Designing a minibinder against a Bacteroidota DUF190 domain-containing protein

The starting design was an 84-residue minibinder that lay along a β-strand of its target, a DUF190 domain-containing protein from Bacteroidota.

Target sequence: MEKPNEIAQMKIYVSSTDTFRGSLFYQAIAIEAKNSGIYGLTVYKGMFGFGVSSRHIDKKFWEPSEKTPIIIEMNDEREHLMKFINRIRPWFAETKKGFLVTITPSEFVLIKDQSGDTQIRTEDLDFVP

Starting binder sequence: MKQVIFVLKGKDQVAIAFVNDDEDEPIDIFDFDGKLVSFDSVEELEEYLKKIAKEKGLILYEYPIDEKDIDDIDLDEIIEKFEN

This is the structural model for those sequences.
């Protein structure tokens, strides 16, 4: 509340196979974000990877997996992103899995005009998450 | 079912892990590197997050959720309760 006009980037990490009420979870989240008027959203799909803290032995990290990470990246005023995540937070409780959400301040400026076009977007500038 | 919110808080960044544990299935979460990590319990996941918090210079907070209160939670208020 102290910084209601601050621009932030939110990332939601879900599985490509997660479902929510008969749809893919990442699709449901993206649709709700659009209906909520979130300024910008991009969905990234991970092909493969590895981490430094895995408990389990990965057999072949470069092989395609049915269960891959989906990163839902949103950019907007921090207050609007927080209202959005608060609205969908109960959806995470409908699945029996863990979900990571990150929120970082943005050094980029988002500009809306009457047409809804943006003149400056986070993906057009260097960004530190 | 055990529901917990973990908050990893730094100066300018916040990470939030939403965790549901019914004790019948492993807890699967994609970590900061986008890698799937699996845990047998919330306690194991918490130990993992403690390691990550230490490595990244973040402070880890735990917020257990009663099922009856799940719809009344405001994440902004939870984050504000913790130091920067």

All structures were predicted, and every change in binding was computed from them, not measured.

The binder's second strand paired with the target through backbone hydrogen bonds, from binder V14, I16 and F18 to target I103, V101 and F99, respectively. On one side of this pairing, binder F30 rested against target V14, S15, T68 and P69, while binder F32 covered target L100 and T102. On the other, the binder segment from I70 to D76 met the helical face carrying target R78, M82, I85, N86 and R89. Each mutant carried a substitution in the binder and was made from, and compared with, the best design so far.

1. F30P, in the binder's third strand, gave a predicted loss of affinity. The phenylalanine had reached target V14, S15, T68 and P69, whereas proline touched only target Y13 and V14. Binder L36 picked up the contact with target T68, but this apparently did not make up for the missing aromatic ring. Proline also lacks a backbone NH and generally suits strands poorly.

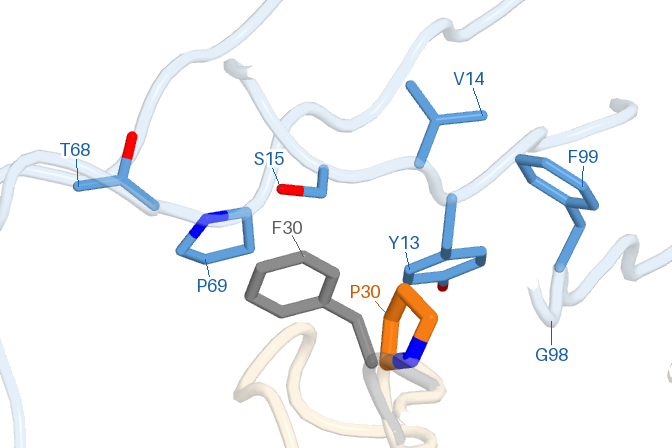
F30P near target Y13, V14, S15, T68 and P69, with the old side chain in gray, the new one in orange and target residues in blue. Each close-up shows one of several predicted models, with close polar atoms joined by dashes; only those that persist from model to model count as bonds in the text.

2. L75F, in the binder's third helix, underperformed in silico. Phenylalanine stayed against target I85 and R89 and kept the backbone hydrogen bond to target N86, but no longer packed against that residue. Binder F18 also lost touch with target R89 and V101. Although new contacts formed elsewhere, the larger ring may have disturbed the fit of its neighbors.

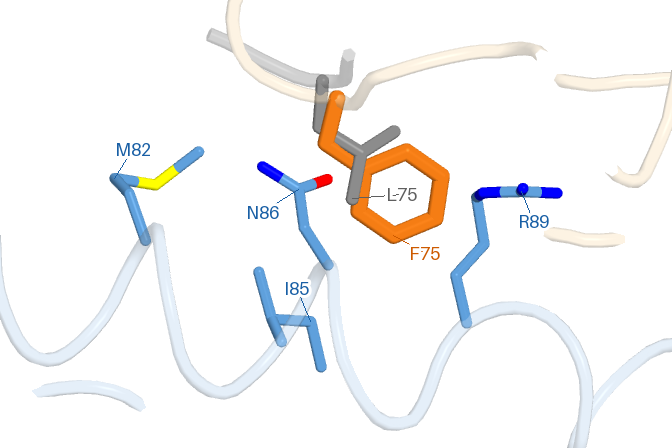
L75F beside target M82, I85, N86 and R89.

3. I16L was expected to enhance affinity, and this mutant became the best design so far. Both residues made the same backbone hydrogen bond from the binder's second strand to target V101, so the contacts did not explain the gain. Leucine branches farther from the backbone than isoleucine and may simply have fitted the space more easily.

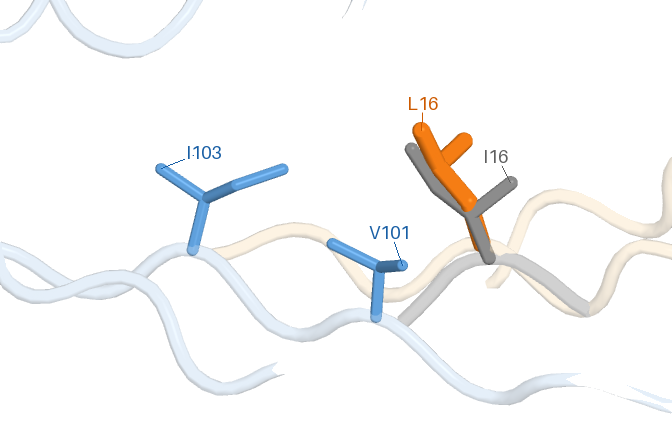
I16L with target V101 and I103.

4. F32A underperformed the I16L design in silico. From a binder loop, the phenylalanine had covered target L100 and T102, while alanine only grazed target Y13 and L100. Binder V14 also lost its packing against target I103, and binder N20 its hydrogen bond to the backbone of target K97. A methyl group was probably too small to cover this part of the target strand.

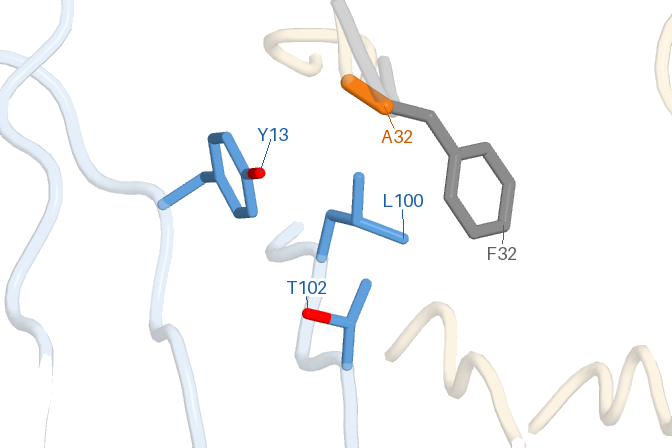
F32A with target Y13, L100 and T102.

5. F32R was expected to reduce affinity. Despite its length, arginine made only the same marginal contacts as alanine, and the backbone hydrogen bond between binder D28 and target G98 disappeared. Together, the two mutants suggested that the surface around target L100 favored a broad nonpolar partner, which neither a tiny side chain nor a flexible, charged one supplied.

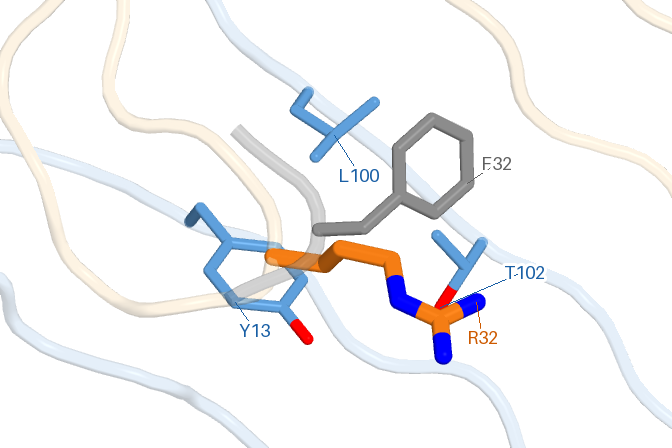
F32R beside target Y13, L100 and T102.

6. F30Y brought a predicted gain and was carried forward with I16L. Tyrosine preserved the ring's packing against target V14, S15, T68 and P69, though not a contact with target K67 that phenylalanine had made in the I16L design. Binder L16 now also reached target I103. The added hydroxyl had no evident hydrogen-bond partner on the target, so the benefit may have come from a subtle adjustment in packing.

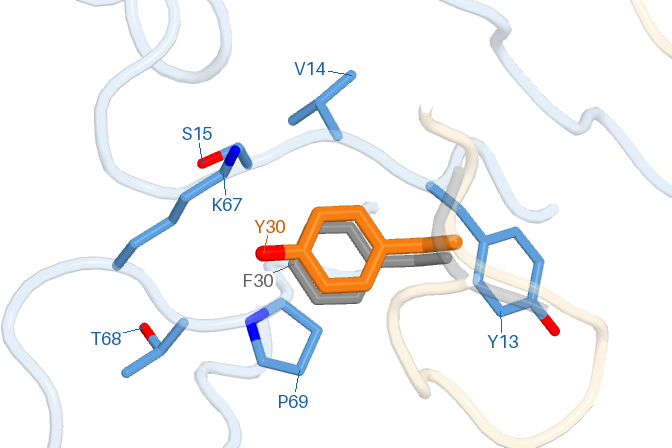
F30Y among target Y13, V14, S15, K67, T68 and P69.

7. I73V underperformed the I16L+F30Y design in silico. In the loop before the binder's third helix, valine still lay against target R89 and even added a backbone hydrogen bond to it. However, binder D76 lost its salt bridge with target R78, and binder L16 its contact with target I103. The cost of shortening this side chain therefore seemed to be indirect.

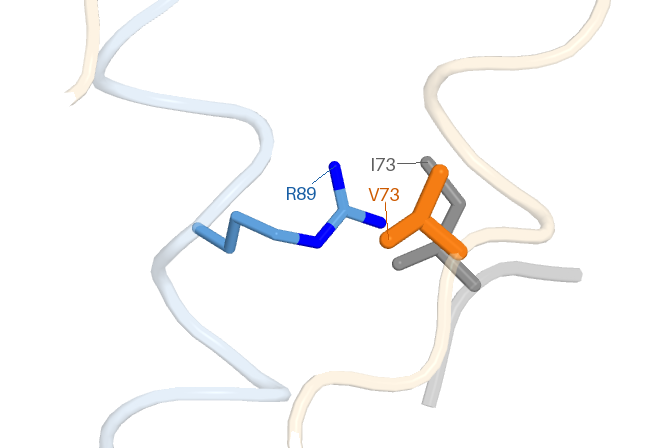
I73V next to target R89.

8. I70V left predicted affinity about the same and was not kept. In the best design so far, this residue of the binder's second helix hydrogen-bonded to target R89 through its backbone. Valine did likewise, consistent with an interaction that did not need isoleucine's extra carbon.

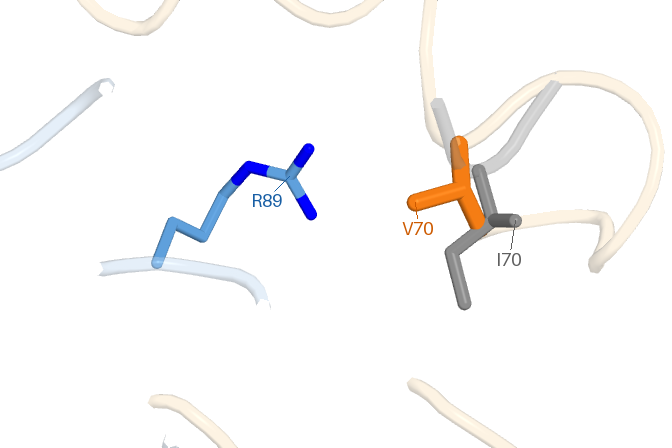
I70V next to target R89.

9. D31H, in the binder's third strand, produced a large predicted loss. Aspartate and histidine both merely brushed target Y13 and L100, so their own contacts offered little explanation. The flanking binder residues did change, with I29 leaving target F99 and Y30 leaving target V14, and binder L16 also parted from target I103. Replacing a small acid with a bulkier, mostly neutral ring may have unsettled the strand.

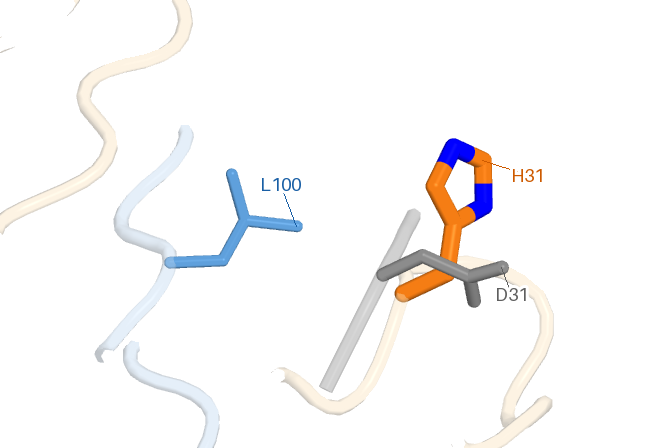
D31H near target L100.

10. A17V made no appreciable difference in silico and was not carried forward. Although it sat in the binder's pairing strand, this residue scarcely reached target F99 and L100 as either alanine or valine. The added hydrophobic bulk apparently found no further target surface to cover.

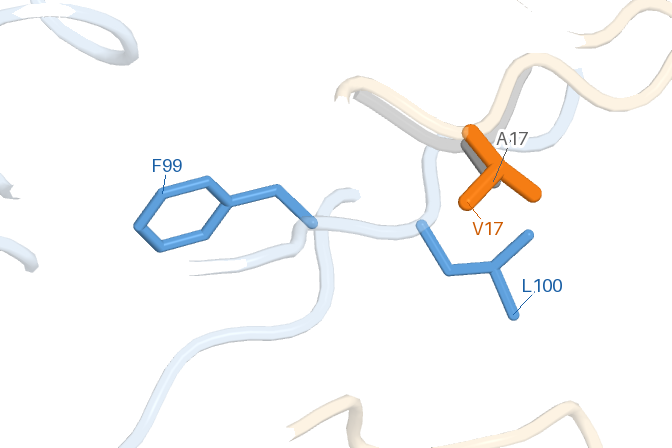
A17V with target F99 and L100.

11. I70G was predicted to be about neutral, and isoleucine was retained. Glycine had no consistent contact with the target, giving up even the backbone hydrogen bond to target R89. Taken with I70V, this suggested that position 70 contributed little, despite lying at the interface.

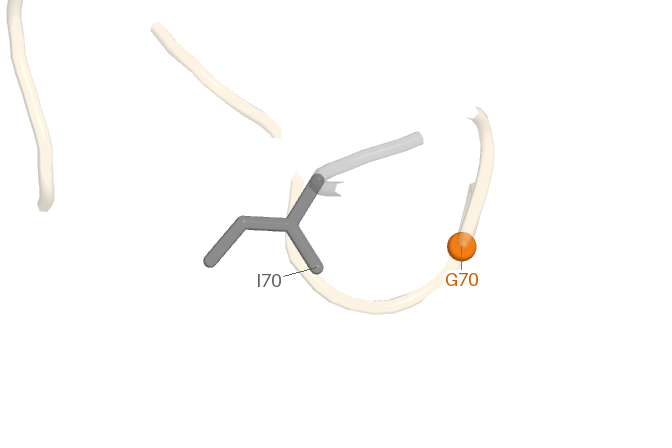
I70G with the old binder laid onto the new pose and no target residue close enough to be drawn.

12. I29V, in the binder's third strand, was expected to reduce affinity. Isoleucine had rested on target G98 and F99; valine kept the first but exchanged the second for target L100. Binder N20 gained a backbone hydrogen bond with target K97. The longer side chain's reach to target F99 may have been worth more than either new contact.

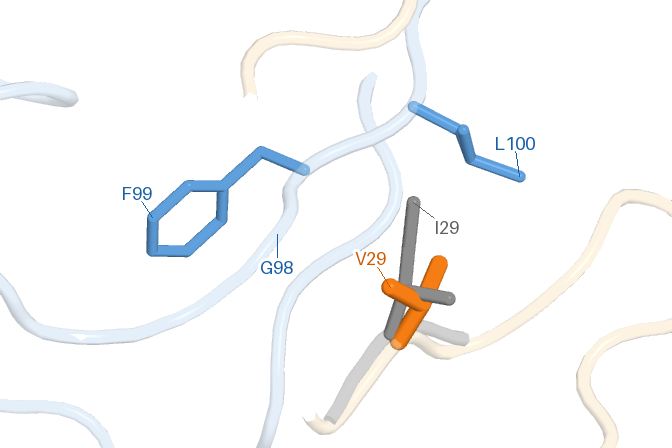
I29V beside target G98, F99 and L100.

13. F18I underperformed in silico. The backbone hydrogen bond from the binder's second strand to target F99 survived, but where phenylalanine had touched target R89, F92 and V101, isoleucine reached only F92. The aromatic ring probably bridged the target's helix and strand in a way that the shorter, branched side chain could not.

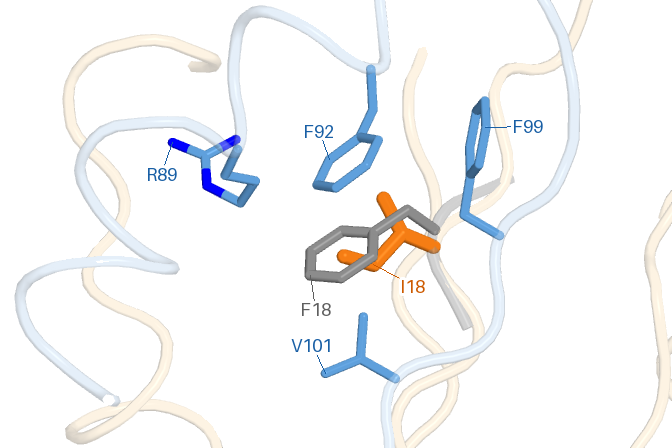
F18I among target R89, F92, F99 and V101.

14. Y30A led to a predicted loss. Alanine touched only target Y13, abandoning the patch formed by target V14, S15, T68 and P69. Binder L36 took up contacts with target T68 and P69, and binder D28 formed a salt bridge with target K97. As with proline, nearby residues seemed unable to stand in for an aromatic ring.

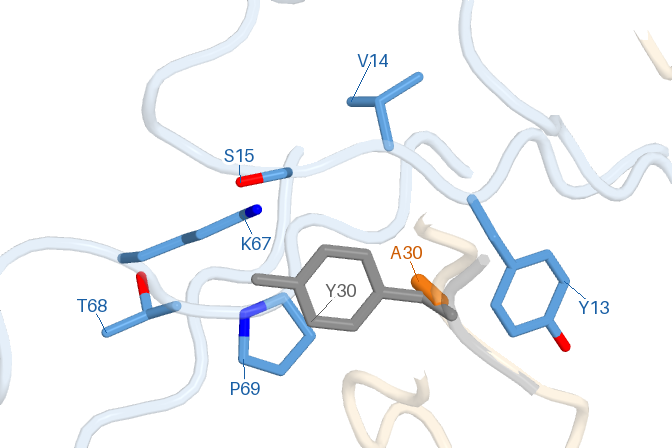
Y30A with target Y13, V14, S15, K67, T68 and P69.

15. L16E outperformed the best design so far in silico and was carried forward with F30Y. Glutamate kept the backbone hydrogen bond to target V101, traded packing against target I103 for target F99, and formed a salt bridge with target R89. That charge pairing was the likeliest source of the gain, since neither isoleucine nor leucine could offer it. Other contacts shifted too: binder I5 met target R89 and binder Y30 met target Y13, while binder N20 and D28 lost hydrogen bonds to target F92 and G98, respectively.

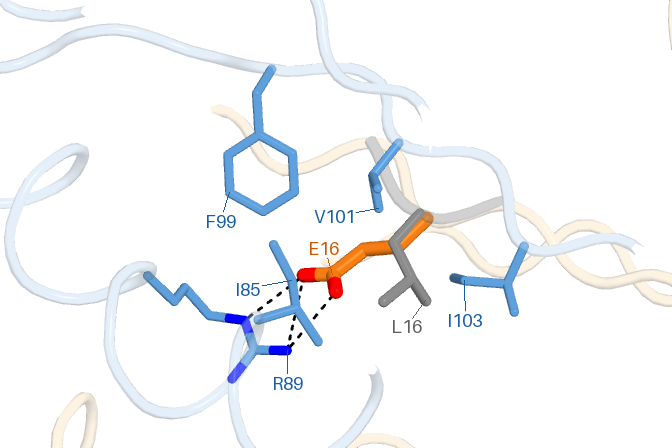
L16E among target I85, R89, F99, V101 and I103.

16. Y30A, now made in the design carrying E16, was expected to reduce affinity sharply. Tyrosine had lain against target Y13, V14, S15 and P69, but with alanine the binder could not be placed reliably on the target, so no new contacts could be read. The salt bridge from binder E16 had apparently not made the ring dispensable.

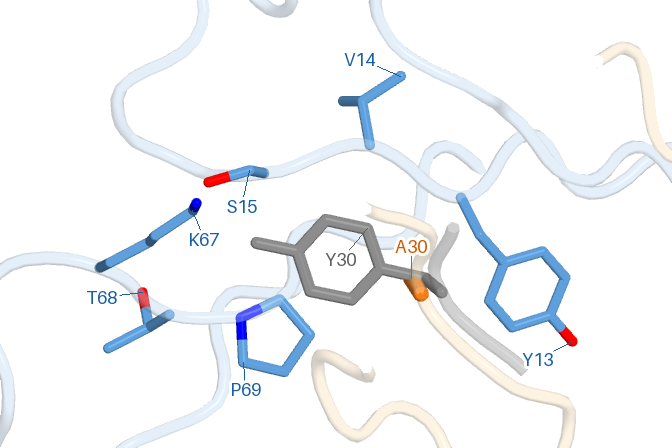
Y30A near target Y13, V14, S15, K67, T68 and P69.

17. Y48L, in the binder's first helix, caused a large predicted loss. Tyrosine had only skimmed target S53, and leucine made no lasting target contact. Elsewhere, binder D31 lost a hydrogen bond to target S53, and binder K35 lost both its hydrogen bond and its packing with target G49. The tyrosine may thus have supported the binder residues that held this target loop.

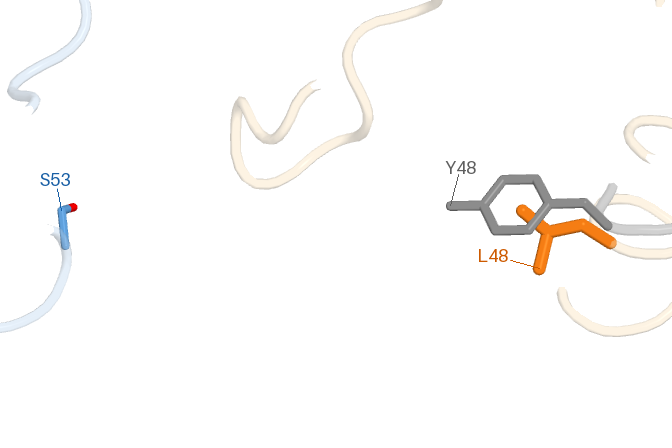
Y48L near target S53.

18. A15I, in the binder's pairing strand, underperformed by a wide margin in silico. Isoleucine kept alanine's contact with target T102 and added one with target L100, but binder Y30 separated from target Y13, and binder D31 lost its hydrogen bond to target S53. The bulkier side chain may have crowded a surface already occupied by binder F32.

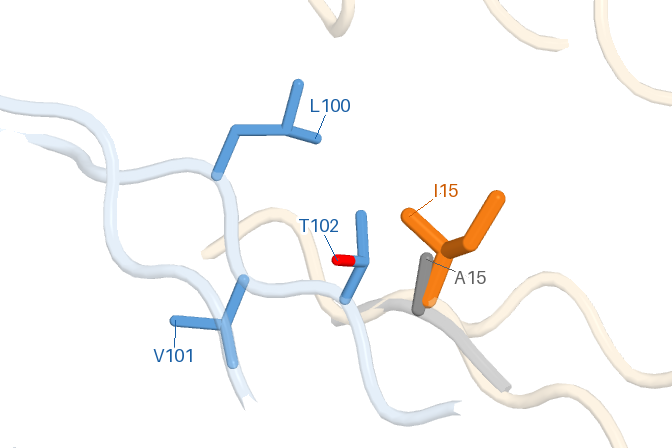
A15I beside target L100, V101 and T102.

19. D33M resulted in a predicted loss. In its binder loop, aspartate had made glancing contact with target Y13, G51 and V52, whereas methionine found no stable partner. The hydrogen bond from binder D31 to target S53 disappeared again. Aspartate often suits turns and may have helped shape this loop, while methionine had no evident pocket to fill.

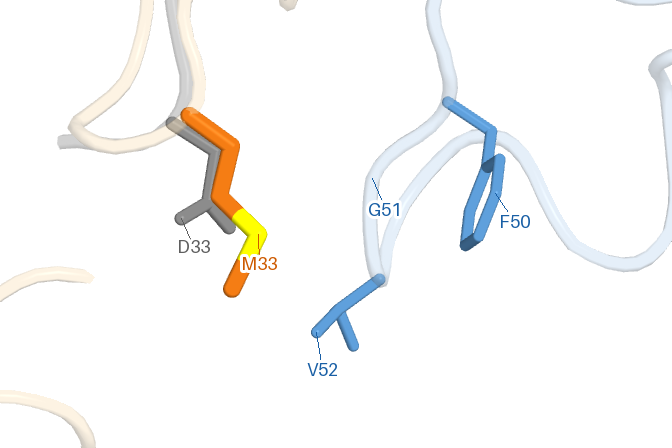
D33M near target F50, G51 and V52.

The best design overall was mutant 15, which differed from the start by I16E+F30Y, with position 16 having passed through leucine. It far outperformed the starting design in silico, and its interface was predicted with confidence.

Final binder sequence: MKQVIFVLKGKDQVAEAFVNDDEDEPIDIYDFDGKLVSFDSVEELEEYLKKIAKEKGLILYEYPIDEKDIDDIDLDEIIEKFEN

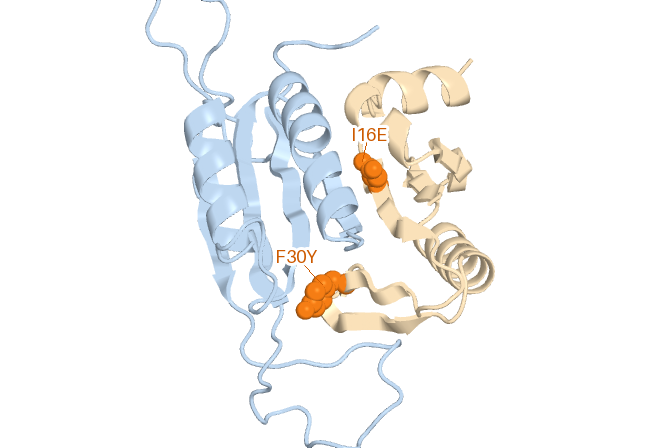
The whole final complex, with the target in pale blue, the binder in pale orange and the side chains that differ from the start as orange spheres.

Against this target, the predictions favored a binder strand paired through positions 14, 16 and 18 with target I103, V101 and F99, and surrounded by aromatic side chains. Binder position 18 preferred phenylalanine against target R89 and F92, and position 32 preferred phenylalanine over target L100 and T102. Position 30 called for a ring against target V14, S15 and P69, with tyrosine ahead of phenylalanine. At position 16, a glutamate within reach of target R89 was favored over the aliphatic residues tried.

The predictions also favored keeping the binder's supporting residues: a small alanine at 15, isoleucines at 29 and 73, leucine at 75, and D31, D33 and Y48 near the target loop from G49 to S53. Binder positions 17 and 70 tolerated the substitutions tried but gained nothing from them. The changes to avoid were removing the aromatic rings, shortening I29 or I73, enlarging A15 or L75, and putting bulkier residues in place of D31 or D33. Even residues that hardly met the target could carry a large predicted cost when replaced, probably because they positioned those that did.